# Fitting a minibinder to an arginine-rich ribonuclease surface

How can a binder complement a surface crowded with arginines when acidic and aromatic side chains lie among them? A carboxylate placed to meet a positive charge may also land beside a negative one. This is the problem posed by our target, a ribonuclease domain-containing protein from the Terrabacteria group, shown here as what may be a single domain.

Target sequence: MPIDEERALLDSLKHVDDGTIPNGNLSRRWAIPFRNRYGDLPSGSYREYRVAPPLGITNAGPRRIVKNIDTGEVYYTWTHYEDAGEPAFVRIR

Starting 82-residue minibinder: MITIVAKVMQVKEEGDNLIIFLEDKNGKKYEFVVDVKEKNPYIDVDEIEHSKLEVDDGEPILPSVEVTVDDNGKLKRFDSLD

Structure prediction before any mutation:
Amino acid sequence: MPIDEERALLDSLKHVDDGTIPNGNLSRRWAIPFRNRYGDLPSGSYREYRVAPPLGITNAGPRRIVKNIDTGEVYYTWTHYEDAGEPAFVRIR
Amino acid sequence: MITIVAKVMQVKEEGDNLIIFLEDKNGKKYEFVVDVKEKNPYIDVDEIEHSKLEVDDGEPILPSVEVTVDDNGKLKRFDSLD
């Protein structure tokens, strides 16, 4: 994992773990329901969180954390539907 | 393919469809239909569903987006700018 991606991921994970909201655009669409519509993850109740995009990206970018709020399991995607070439998610906890 | 930068004015849910109403800076209006059953890695339907009017510090915020549309007028990509 590139160093900038790892730093961005850990920064967002800290907010997820602390129950806090990041500053700026990361606070947009923070902790929104994720319906798991396509079954990529086990059944459960999920929330979706933003991770800072790669440098040079002017939109929200492809990086997201998805947390099972019942179990505490945490998944990460860096492709955020840019590429269907799998896996869509990896479990990080 | 064409790219449109716009504000999300409304999102309606009708069965398995999201109906997305956009308006660009010139006031031109667009309407797109997204089938939520069709998996598209470039369209986050959960994020679209929550692209309705938000309130931040008591001020309403219309989401800014950049969308990509194919030659048939089908939405191929939906990117949140904020």

All structures and binding outcomes here are predictions from modelled interfaces, not measurements. Each round makes one replacement in the parent, the best design so far.

## 1. Lys39 to Ile

What happens when the binder's loop residue Lys39 becomes a branched hydrocarbon?

Prediction: The replacement is predicted to be strongly deleterious. Lysine lies against the target's Tyr38 and forms a salt bridge with its Asp40. Isoleucine cannot supply that charge, and the variant finds no reliable binding position.

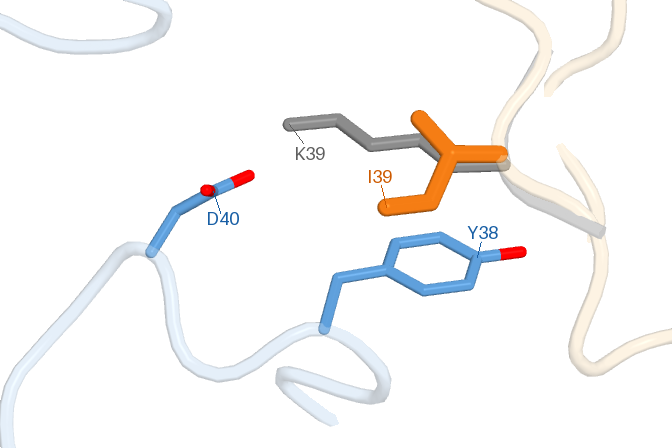
Lys39 to Ile, overlaid on the parent's pose near target Tyr38 and Asp40, with the old side chain gray, the new one orange and target residues blue. Each close-up shows one of several predicted models, with close polar atoms joined by dashes; the description keeps to bonds found in a majority of the models.

## 2. Lys39 to Met

How does methionine, closer to lysine in shape, fare here?

Prediction: It too is predicted to be strongly deleterious. Again no convincing complex emerges, suggesting that a flexible chain alone cannot make up for the charge beside the target's Asp40.

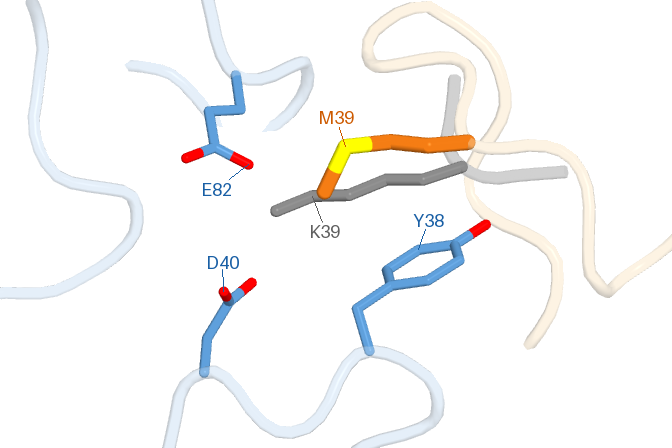
Lys39 to Met, with target Tyr38, Asp40 and Glu82.

## 3. Glu47 to Gln

What follows from turning this acid in the binder's first helix into an amide?

Prediction: The change is predicted to be beneficial, and the variant becomes the parent. Glutamate pairs with the target's Arg50 and Arg64 but sits near its negative Glu48. Glutamine gives up those salt bridges, hydrogen-bonds to the target's Glu48 and Arg29, and touches its Ile32. Meanwhile, binder Asp44 pairs with Arg64. An amide both donates and accepts hydrogen bonds, which probably suits these mixed charges.

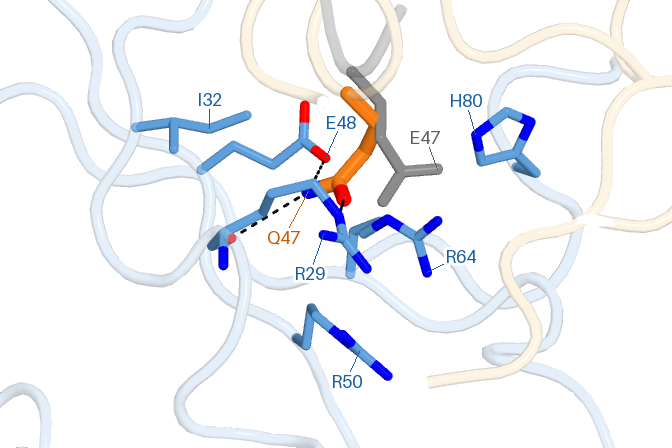
Glu47 to Gln, with target Arg29, Ile32, Glu48, Arg50 and Arg64.

## 4. Lys39 to Arg

Does it matter which base occupies binder position 39?

Prediction: This exchange is predicted to be neutral, so lysine stays. Arginine preserves both the packing against target Tyr38 and the salt bridge to target Asp40. Alongside the uncharged variants, this points to positive charge as the requirement.

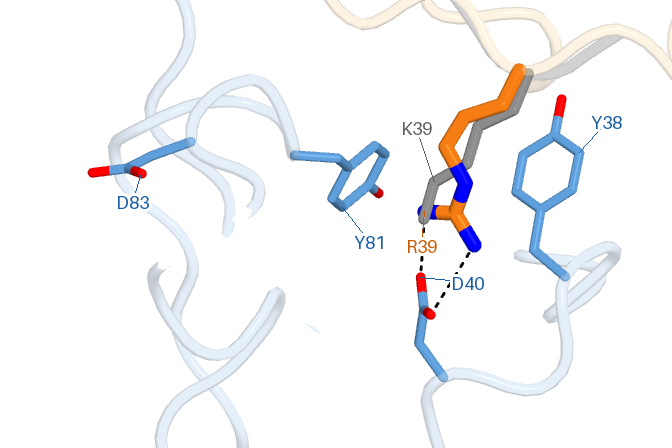
Lys39 to Arg, with target Tyr38 and Asp40.

## 5. Ser51 to Met

What does a longer, nonpolar side chain do at this position in the binder's helix?

Prediction: Methionine is predicted to be beneficial and is carried forward. Serine only grazes the target's Arg29, whereas methionine rests against it, plausibly exploiting arginine's hydrocarbon stem. Other contacts change too: binder Tyr42 gains packing against target Gly61 and Thr79, while binder Glu13 loses its salt bridge to target Arg35.

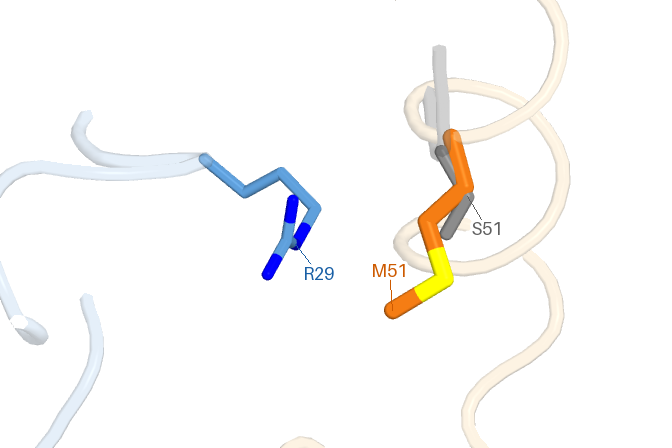
Ser51 to Met, with target Arg29.

## 6. Asp82 to Thr

How does the binder respond to an uncharged side chain on its last residue?

Prediction: This replacement is predicted to be beneficial and joins the parent. Aspartate forms salt bridges with the target's Arg28 and Arg29. Threonine instead packs against target Asn25, retaining the backbone hydrogen bonds to target Arg29 and Arg50. The new fit may outweigh the lost charge pairs, since exposed salt bridges often contribute little.

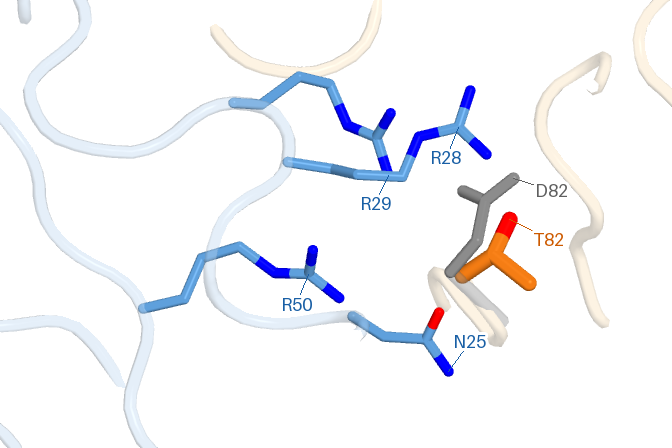
Asp82 to Thr, with target Asn25, Arg28, Arg29 and Arg50.

## 7. Gln47 to Tyr

What if binder position 47 carries an aromatic ring?

Prediction: Tyrosine is predicted to be highly deleterious, leaving glutamine in place. It hydrogen-bonds to the target's Arg29 and Arg50, but loses glutamine's bonds to Glu48 and the Arg29 backbone, along with the Ile32 contact. Binder Asp46 also leaves target Phe34, hinting that the ring disturbs the helix's fit.

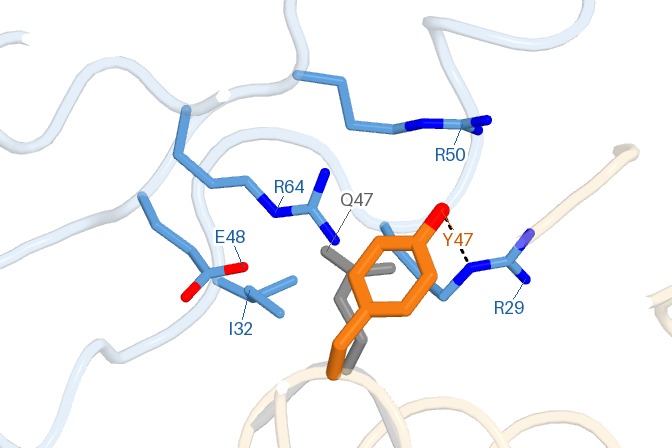
Gln47 to Tyr, with target Arg29, Ile32, Glu48, Arg50 and Arg64.

## 8. Pro41 to Val

Does exchanging this proline in the binder's loop make a difference?

Prediction: The effect is predicted to be neutral, and proline remains. Proline only brushes the target's Pro62 and Thr79. Valine sits more closely against Thr79, but this small nonpolar contact apparently adds little.

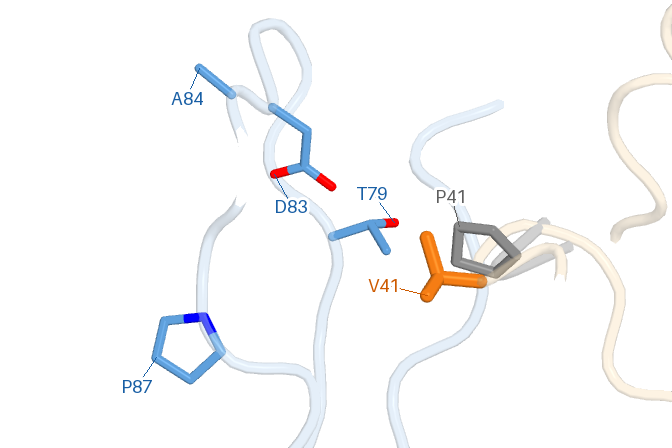
Pro41 to Val, with target Thr79, Asp83, Ala84 and Pro87.

## 9. Leu81 to Phe

What comes of a larger hydrophobic residue near the binder's end?

Prediction: Phenylalanine is predicted to be neutral and is not adopted. Leucine scarcely reaches the target's Asn25. The variant hydrogen-bonds to it through the backbone, so the ring itself seems to find no useful partner.

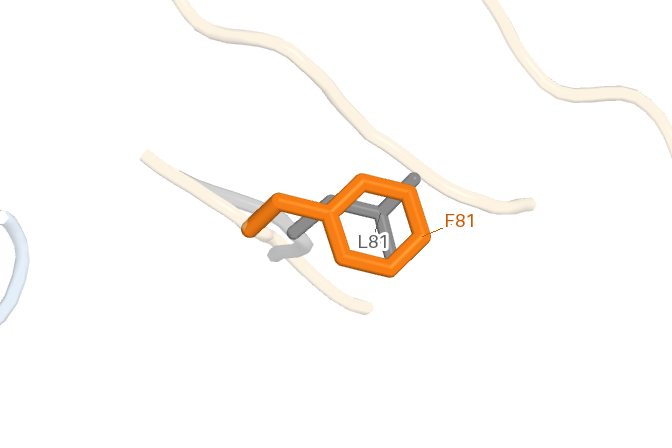
Close-up of Leu81 to Phe, with no target residue near enough to draw.

## 10. Asp46 to Ser

How does a small hydroxyl side chain compare with this acid in the binder's helix?

Prediction: A strongly deleterious effect is predicted, so aspartate stays. Although near the target's Glu48, it packs against Phe34 and forms a salt bridge with Arg37. With serine, no dependable pose is found, suggesting that these contacts help anchor the helix.

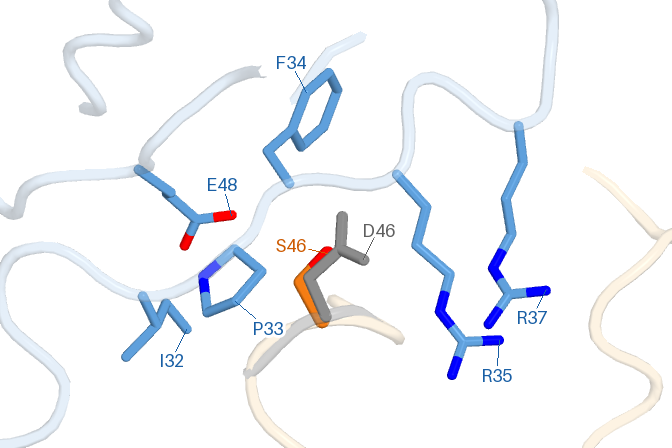
Asp46 to Ser, with target Phe34, Arg35, Arg37 and Glu48.

## 11. Val36 to Lys

What does adding a positive charge to this binder loop do?

Prediction: It is predicted to be highly deleterious, and valine is kept. Both residues hydrogen-bond through their backbone to target Tyr38, but lysine brings its charge close to target Arg37. Repulsion is a likely cause. Binder Arg77 also loses its bond to the target's Ala60 backbone.

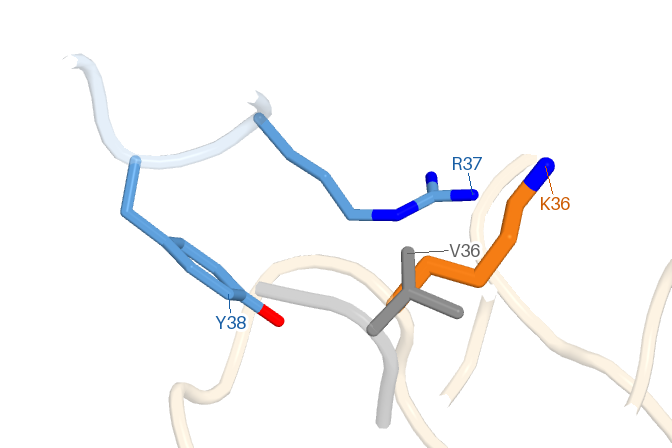
Val36 to Lys, with target Arg37 and Tyr38.

## 12. Ser80 to Asp

How does an acid fare in the binder's last strand?

Prediction: Aspartate is predicted to be strongly deleterious, so serine remains. Serine makes only glancing contact with target Arg29 and Arg50, while aspartate forms salt bridges with both. However, binder Thr82 loses its packing on target Asn25 and its backbone bond to Arg29. That rearrangement may be costly, though the contacts do not clearly explain so large a drop.

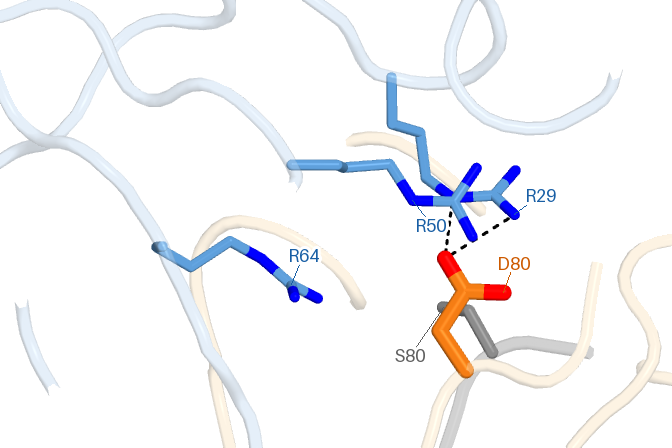
Ser80 to Asp, with target Arg29, Arg50 and Arg64.

## 13. Tyr42 to Phe

What happens when this tyrosine in the binder's loop loses its hydroxyl?

Prediction: The replacement is predicted to be neutral, and the parent keeps tyrosine. Phenylalanine loses the hydrogen bond to the target's His80 backbone, but still packs against Gly61 and Thr79 and adds contact with Tyr81. Either ring seems adequate.

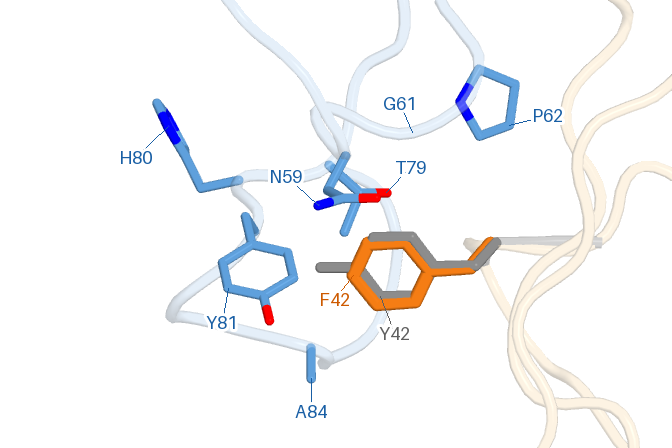
Tyr42 to Phe, with target Gly61, Thr79, His80 and Tyr81.

## 14. Asp44 to Gly

What follows from removing the side chain just before the binder's helix?

Prediction: Glycine is predicted to be strongly deleterious. Aspartate lies near the target's Glu48 but pairs with its Arg64. Glycine offers only a backbone hydrogen bond to target His80, and binder Gln47 loses its bond to the target's Arg29 backbone. The missing salt bridge and added flexibility could both contribute.

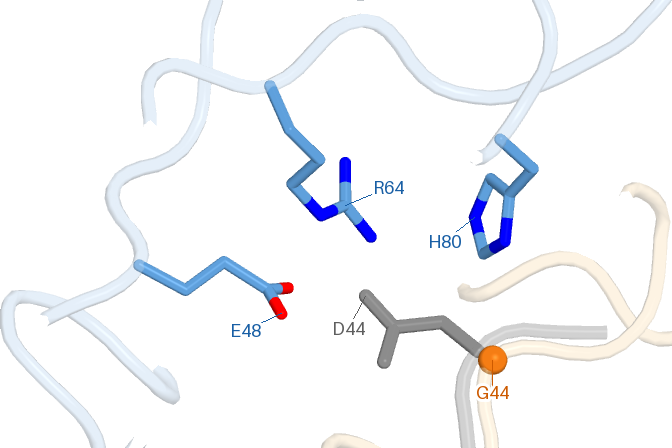
Asp44 to Gly, with target Glu48, Arg64 and His80.

## 15. Asp44 to Arg

What if the charge at binder position 44 is reversed?

Prediction: Reversal is also predicted to be highly deleterious. Arginine could in principle pair with target Glu48, but it would replace attraction to target Arg64 with repulsion and add bulk. No credible binding position emerges.

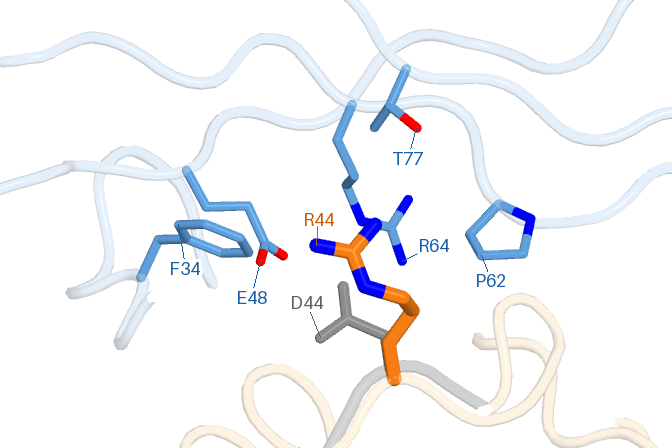
Asp44 to Arg, overlaid on the parent's pose, with target Phe34, Glu48 and Arg64.

## 16. Asp44 to Asn

How does an amide of aspartate's size behave here?

Prediction: Asparagine is predicted to be strongly deleterious, so Asp44 remains. The amide hydrogen-bonds to target Glu48, but the Arg64 salt bridge disappears and the binder shifts. Binder Tyr42, Gln47 and Arg77 lose bonds to the target's backbone. Every replacement here removes the negative charge, suggesting that pairing with Arg64 matters more than avoiding Glu48.

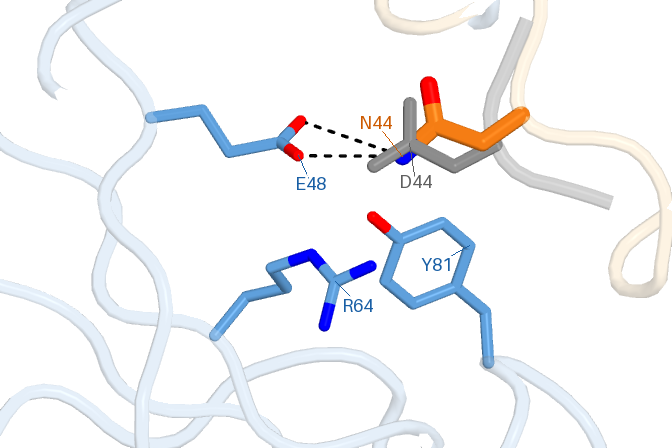
Asp44 to Asn, with target Glu48, Arg64 and Tyr81.

## What this target wants from a binder

The best design combines Glu47 to Gln, Ser51 to Met and Asp82 to Thr. It is predicted to bind far better than the starting design, with a confidently modelled interface.

Final sequence: MITIVAKVMQVKEEGDNLIIFLEDKNGKKYEFVVDVKEKNPYIDVDQIEHMKLEVDDGEPILPSVEVTVDDNGKLKRFDSLT

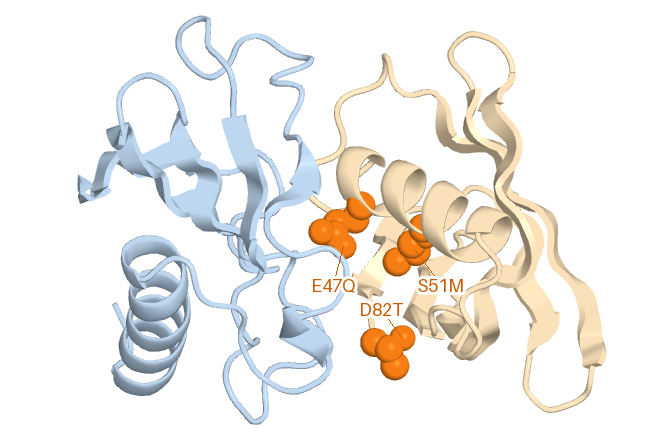
The final complex, with the target pale blue, the binder pale orange and side chains that differ from the start as orange spheres.

The predictions favor charge at particular binder positions: lysine or arginine at 39 for target Asp40, and aspartates at 44 and 46 for target Arg64 and Arg37. Binder Glu49 and Glu54 also pair with target arginines, though neither is tested.

Elsewhere they favor uncharged side chains: glutamine at 47 between target Arg29 and Glu48, methionine at 51 against Arg29, and threonine at 82 against Asn25. Either aromatic ring tried at 42 serves against target Gly61 and Thr79, while the replacements at 41 and 81 offer no predicted gain.

They argue against removing the charges at binder positions 39, 44 and 46, and against lysine at 36, tyrosine at 47 or aspartate at 80. On this surface, judge each potential salt bridge by the neighboring charges and the contacts it may displace.